User: What is the target, and where does the binder sit?

Advisor: The target is bacterial RNA polymerase subunit sigma-70, possibly just one domain of it. The site is a broad, mostly helical surface that mixes hydrophobic patches with charged residues.

User: Here is the target: MTRDRDAMLIQACLRGDQSAFGELVERYEGTLYNAAYRITGSVEDATDATQAAFVNAFEKLDTFDCSHRFFSWIYRITLNQALNMVNRRRPEMSIAEDTPSLDRDPEAQFSEAETAQGLQQALMELDLQYRTVIVLKHLDGYSYREIGALLDIPEKTVKSRLFTGRRKLREILNEKGRLP

And the starting minibinder, of 76 residues: MRSSRSSGGFSPFLRSAIIEYIDKRLRRRAIRLLFNAFLSPDSLRRTLRLLRALKNGKADDDDDDDDRRRDDDDRR

Predicted structure:
């Protein structure tokens, strides 16, 4: 059902309707931005990765095969942009730029804001290979097979990285006192 | 350098307009996008599910690849 709507928007874009691509941006920008932020830990890098993904998709739109899902295609571009940004910026383990506090609103629910921020801080302490599979599996809902295709690694490697990554994440969260 | 319409490429003006639109939109909205995507009900639900599974150890044992399906709009 969503695939049919995206296909219509894509065909309108290819016919020159600028507003149709804007609708694709509006549909997916939040999800792509979130994924890029969880990988990079940087508002600026997440913005840049998401922008580059939409620009790349627009420039290659005439080569997109509408028998496939547009979201899966642009998500892969976004992921690759985010991973490249982390790899270029840091020849060694890096400390992510902190986003301005999401819980600066004194009336915000303390538990929800602290929980979300705590998980993100813990994710940034993981090596990139573990952070990436945890984000894809647990926060974006991809299957092992899909993750393997997205990262061009064997499904068995995905499972192994998830097992190790979840253990390391648990340890980090315990040290911070963030497990509910 | 204009290309023929038969080439399948977009005009340079349309391309530049889309690039400028995307750039301005994302940079103006970056904090709002982060807040909404990070603290949306779906994002919080997935966060809490992960944290609960880590506390209980079930994430290590309950990997079920068959039931996880993704659509382009499963986020709502």
């Amino acid at each position: 059902m969503t695939r049919d709507r995206d296909a219509m928007l894509i065909q309108a874009c290819l016919r020159g309707d600028q507003s149709a691509f804007g609708e694709l941006v509006e549909r997916y920008e939040g999800t792509l931005y979130n994924a890029a932020y969880r990988i990079t830990g940087s508002v600026e890098d997440a913005t840049d990765a998401t922008q580059a993904a939409f620009v790349n998709a627009f420039e290659k739109l005439d080569t997109f095969d509408c028998s496939h899902r547009f979201f899966s295609w642009i998500y892969r571009i976004t992921l690759n942009q985010a991973l490249n940004m982390v790899n270029r910026r840091r020849p060694e383990m890096s400390i992510a730029e902190d986003t301005p506090s999401l819980d600066r609103d004194p009336e915000a629910q303390f538990s929800e804001a602290e929980t979300a921020q705590g998980l993100q801080q813990a994710l940034m302490e993981l090596d990139l290979q573990y952070r990436t599979v945890i984000v894809l599996k647990h926060l974006d809902g991809y299957s092992y097979r899909e993750i393997g295709a997205l990262l061009d690694i064997p499904e068995k490697t995905v499972k192994s990285r998830l097992f190790t990554g979840r253990r390391k994440l648990r340890e980090i969260l315990n040290e911070k006192g963030r497990l509910p | 350098m204009r290309s023929s319409r038969s080439s399948g490429g977009f005009s340079p003006f349309l391309r530049s307009a889309i690039i400028e639109y995307i750039d301005k939109r994302l940079r103006r909205r970056a904090i709002r996008l982060l807040f909404n995507a990070f603290l949306s009900p779906d994002s919080l639900r997935r966060t809490l599910r992960l944290l609960r599974a880590l506390k209980n150890g079930k994430a290590d044992d309950d990997d079920d690849d068959d039931d996880r399906r993704r659509d382009d709009d499963d986020r709502r």

Advisor: All structures and binding effects here are computed, with nothing measured experimentally. Each mutant is made from, and compared with, the incumbent, the best design so far. Residues are the binder's unless labelled as the target's.

User: Could L33M, L34F and L54Y boost affinity?

Advisor: No, they are predicted to reduce it greatly. L33 lies against target E29 and Y33, L34 against target Y33 and Y37, and L54, in the second helix, against target R166 and L169. The mutant has no reliable placement, so crowding by the new rings is only a guess.

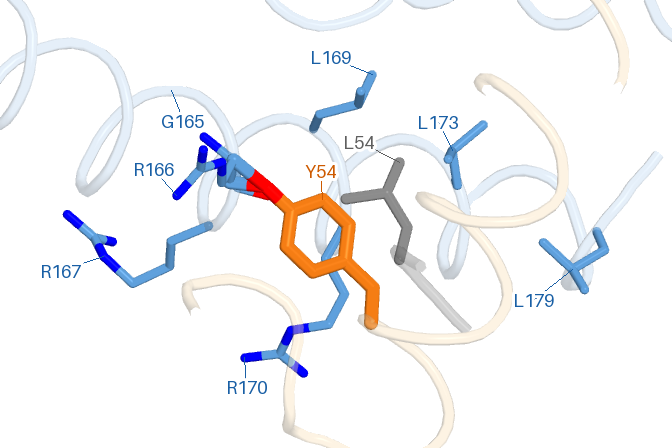
L54Y near target R166, L169 and R170, with the old side chain gray, the new one orange and target residues blue. In every panel, a dashed line is a polar contact in that particular model; the text follows the consensus of the predictions, so the two can differ.

User: How would you characterise the impact of L34F, L44M and L54S on the bound state?

Advisor: It is strongly destabilised in the prediction. L44 originally touches target E112, and serine would remove most of L54's hydrophobic surface, but the new contacts cannot be determined. Both mutants so far share L34F, which makes it suspect without isolating it.

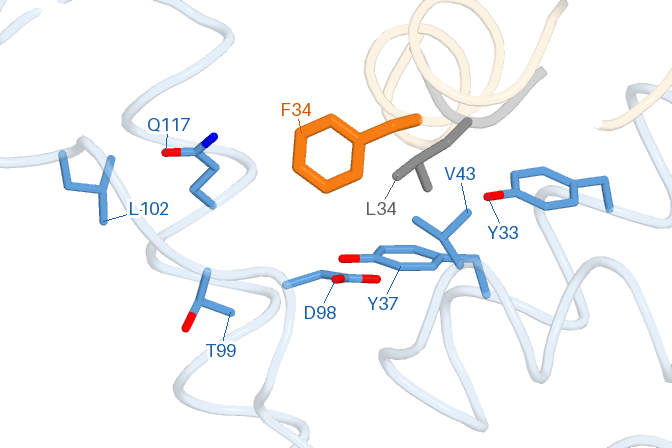
L34F beside target Y33, Y37 and V43.

User: How does R29M, D65T and D72Y stack up against the incumbent?

Advisor: Behind it on predicted binding. M29 still touches target E29 but cannot form arginine's salt bridge. Near the tail, T65 lets go of target S143 and Y144, and Y72 of target Y28 and F71. Any of these losses could contribute.

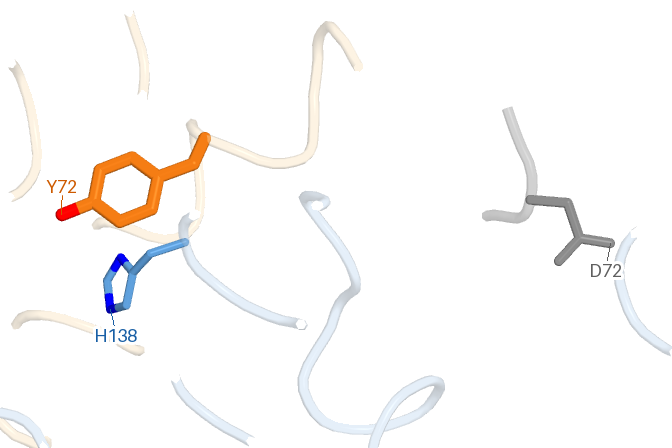
D72Y near target H138, with the old binder laid onto the new pose.

User: True or false: I22V, L33F and A37L strengthen binding.

Advisor: True, predicted binding improves. All three sit in the first helix. The smaller V22 keeps the contacts with target V25, Q51 and F54. F33 retains target E29 and Y33, adding target G30 and a backbone hydrogen bond to target N34. L37 extends from target N34 to R38. Fuller coverage of this helix plausibly helps, and all three changes carry forward in the new incumbent.

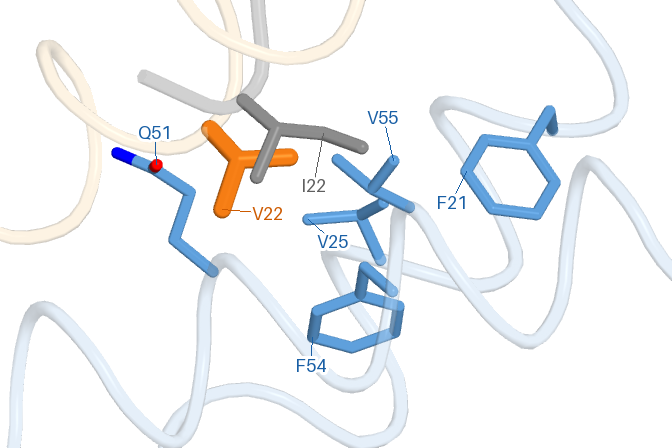
I22V among target V25, Q51 and F54.

User: Identify the impact of L26A, L51Y and D63L on binding strength.

Advisor: Computed strength drops sharply. L26 rests on target T47, T50 and Q51, a patch alanine is probably too short to cover. L51 and D63 only graze the target beforehand. No dependable pose emerges to show what the replacements do.

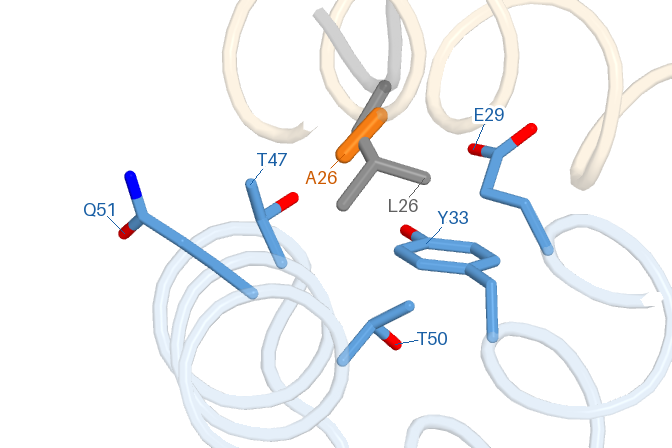
L26A near target T47, T50 and Q51.

User: Could L26A with F33S and D66N raise affinity?

Advisor: No, expected affinity is much lower, and the binding position is uncertain. D66 merely brushes target R145, whereas L26 and F33 pack along the first helix's contact face. Stripping hydrophobic bulk from both is the likelier explanation.

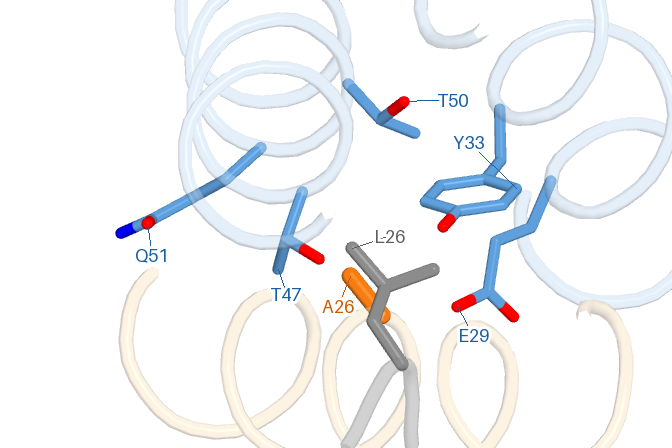
L26A with target E29, Y33, T50 and Q51.

User: What do F10T, Y21V and L34I do to the bound state?

Advisor: The modelled complex is greatly destabilised. T10 gives up the ring's contacts with target F58 and E59, and V21 those with target G22 and V25. I34 keeps target Y33 and Y37 and adds target V43 and P100, apparently without compensating for the missing aromatics.

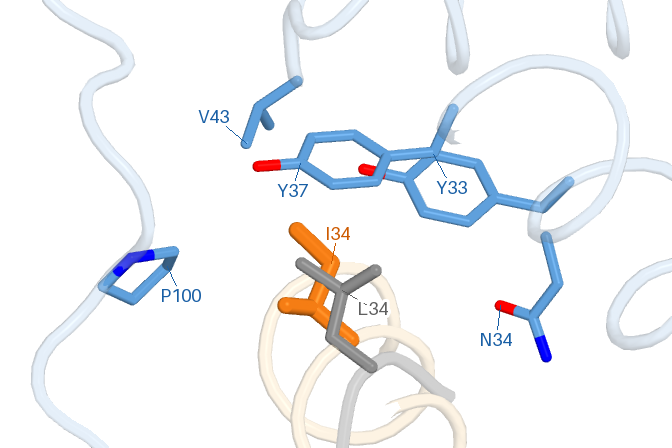
L34I among target Y33, Y37, V43 and P100.

User: Where does F33I, F38M and D60N stand against the incumbent?

Advisor: Behind it, by prediction. I33 loses target E29 and the hydrogen bond to target N34. M38 keeps target Y37 and gains target R38, but leaves target L102, A116 and Q120. N60 releases target R166. The flat rings may span this surface better than aliphatic chains.

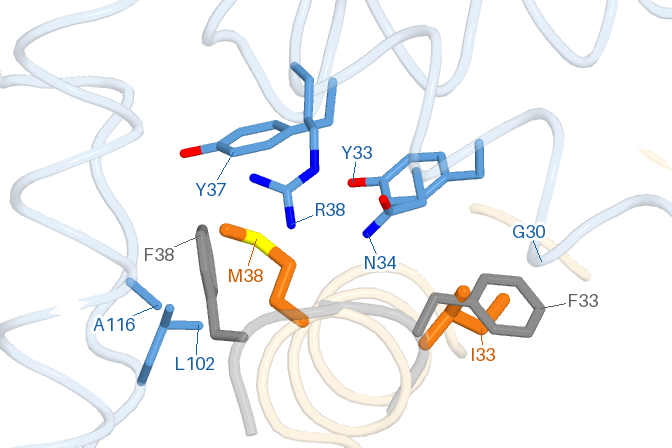
F38M and F33I near target Y33, Y37 and R38.

User: True or false: F33Y, F38N and R46S tighten binding.

Advisor: False; predicted binding is far weaker. Two hydrophobic positions become more polar, and serine probably cannot reach the backbone of target L139 and D140, where R46 donates hydrogen bonds. Without a trustworthy mutant pose, these remain inferences.

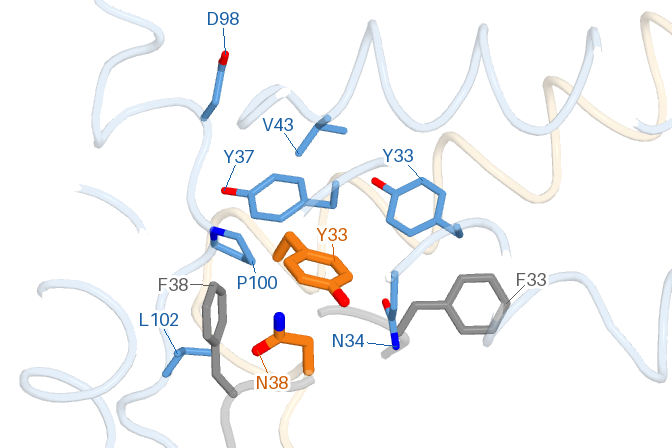
F33Y and F38N laid onto the earlier design's pose, near target Y33, Y37 and L102.

User: What happens to binding strength with I18L, L51A and D60W?

Advisor: It falls steeply in the prediction. L18 adds target V55 to its contacts with target F21 and F58, W60 adds target H138, and A51 remains peripheral. However, the binder shifts, and F33 loses target E29, G30 and N34. Local gains seem to come at the expense of the overall fit.

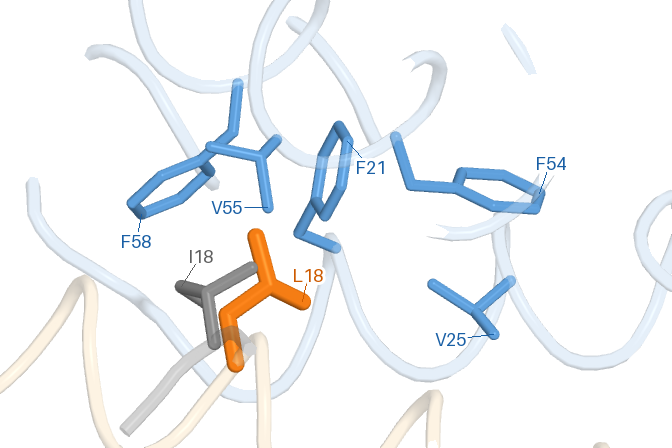
I18L beside target F21, V55 and F58.

User: Could I19A, L44Q and D71V boost affinity?

Advisor: Yes, predicted affinity rises. A19 trades packing against target Q51 and V55 for a backbone hydrogen bond to target Q51, which D23 now touches too. Q44 stays against target E112, where a polar amide may suit better than leucine. Position 71 has no lasting contact either way. No single change can be credited, and all three join the incumbent.

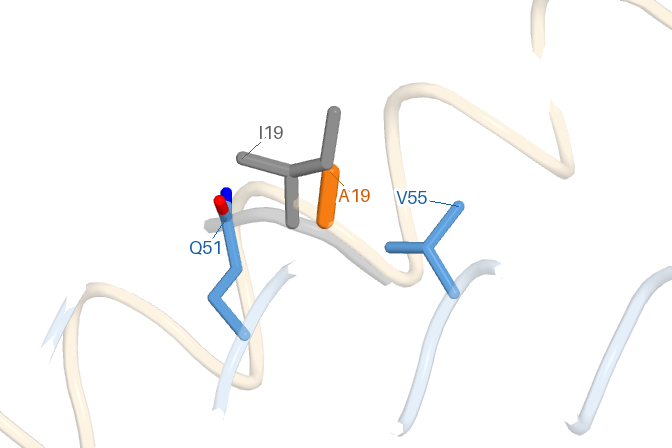
I19A next to target Q51 and V55.

User: How would you describe the effect of S6M, L39I and L54F on the complex?

Advisor: It is predicted to be less stable. M6 loses faint contacts, and I39 keeps target A113 but loses target L102. F54 gains target H138 and L173 while giving up the backbone hydrogen bond to target R170. The larger ring may seat the second helix less well.

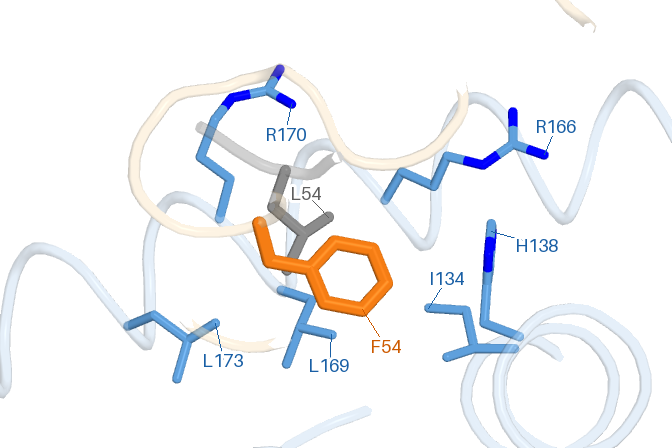
L54F among target H138, R166, L169 and L173.

User: How does L37I, L51N and V71A compare with the incumbent?

Advisor: It trails in computed binding. I37 picks up target Y33 and Y37, but A30 loses target Y33, and F33 its hydrogen bond to target N34. Isoleucine branches close to the backbone, which may disturb these neighbours. N51 still makes only glancing contact, and A71 remains free.

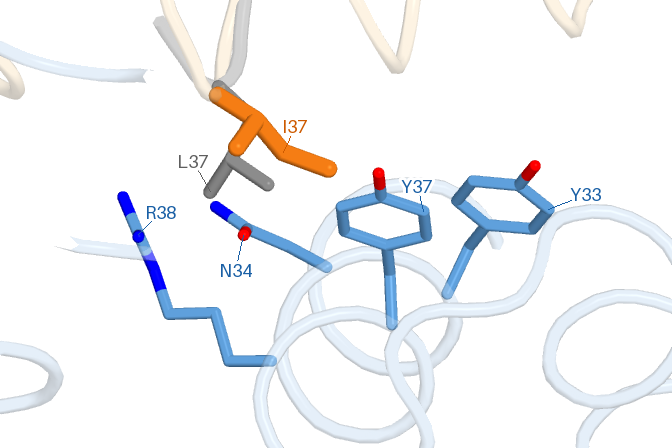
L37I near target Y33, N34, Y37 and R38.

User: True or false: R5L, A59V and R75I strengthen binding.

Advisor: False; predicted binding is essentially unchanged, so the incumbent stays. I75 finds target Y28, T31 and F71, where arginine had no stable partner. Meanwhile L5 is detached, V59 only skims target R166, and D60 loses its salt bridge there. Gains and losses may cancel.

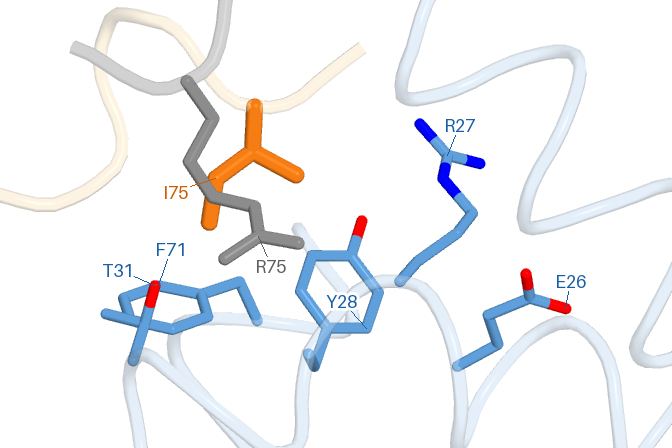
R75I beside target Y28, T31 and F71.

User: Identify the effect of A19M, L50Q and D60E on binding strength.

Advisor: A large decrease is predicted, with no clear binding pose. Glutamine puts a polar group where L50 meets target L119 and H138. Methionine restores bulk near target Q51, and glutamate lengthens the side chain paired with target R166. Each could plausibly hurt.

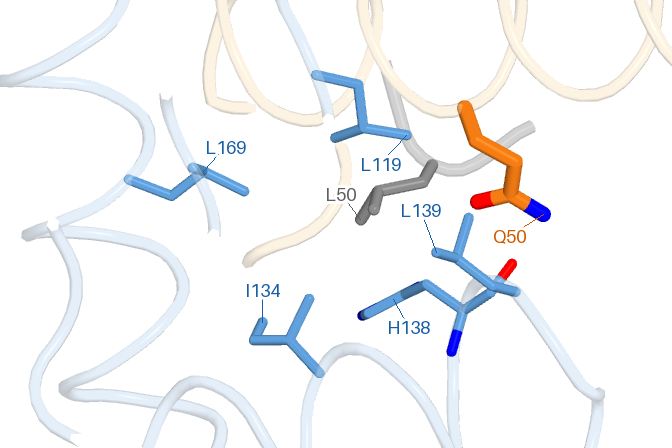
L50Q near target L119, H138 and L139.

User: Could R68V, D72E and R75I improve affinity?

Advisor: No, it is expected to stay level, and the incumbent is kept. Previously loose positions engage: V68 meets target G141, E72 forms a salt bridge with target R69 and a hydrogen bond with target Y142, and I75 again reaches target Y28 and F71. The contacts do not explain the lack of benefit.

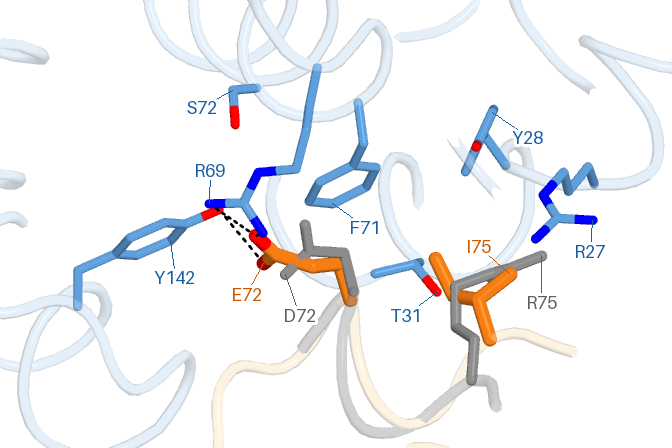
R75I and D72E near target Y28, R69, F71 and Y142.

User: How do L14F, A30M and L50F affect the bound state?

Advisor: They destabilise it in the prediction. F14 keeps target Q18 and F58, M30 adds target V43, and F50 adds target I134 and L169. Elsewhere, D23 and R27 stop packing against target Q51 and T47, respectively. Extra bulk may displace the first helix, though the cause is unclear.

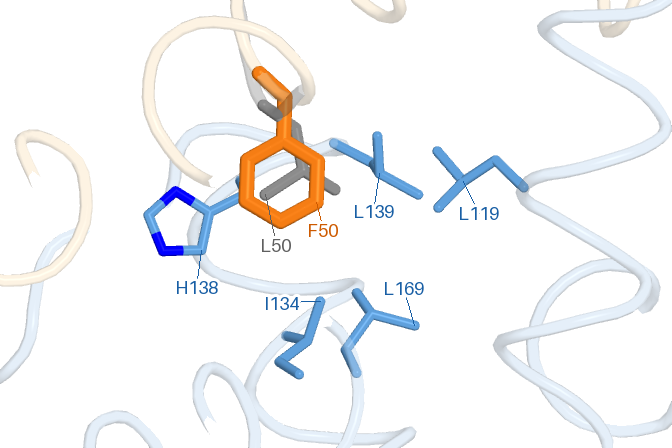
L50F among target L119, I134, H138 and L169.

User: Which design is best overall?

Advisor: The one carrying I19A, I22V, L33F, A37L, L44Q and D71V. It has a confidently modelled interface and is predicted to bind far better than the start.

Its sequence is: MRSSRSSGGFSPFLRSAIAEYVDKRLRRRAIRFLFNLFLSPDSQRRTLRLLRALKNGKADDDDDDDDRRRVDDDRR

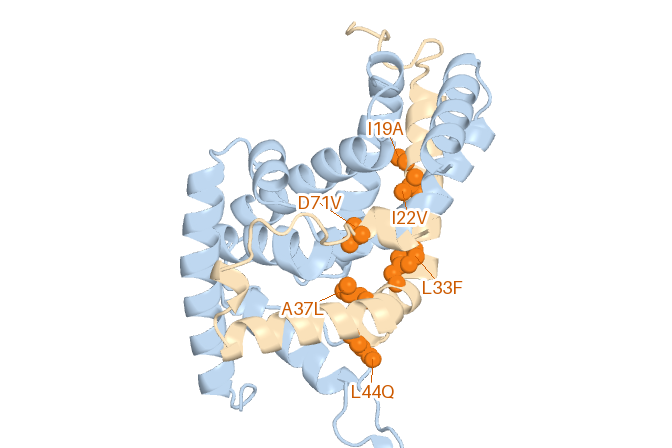
The whole final complex, with the target pale blue, the binder pale orange and side chains that differ from the start as orange spheres.

User: What does this target want from a binder?

Advisor: The predictions favor a closely fitted hydrophobic face on the first helix. L14, I18, Y21 and V22 cover the region around target F21, V25 and F58, with a small A19 and a full-sized L26 beside target Q51. Further along, they favor phenylalanine at 33 and 38 and leucine at 34 and 37, around target Y33, N34 and Y37. R15, R25, R27 and R29 pair with target glutamates.

On the second helix, the favored design has polar Q44 by target E112, R46 bonding to the target backbone, and leucines at 50 and 54 near target L119 and L169. In the following loop, D60 pairs with target R166.

Because changes come in groups, individual preferences remain inferences. Still, the predictions argue against shrinking L26, replacing the rings at 33 and 38, or putting either aromatic or polar residues at 50 and 54. Mutants that add tail contacts through I75 bring no predicted gain, so preserving the fit of both helices appears to matter more than touching more of the target.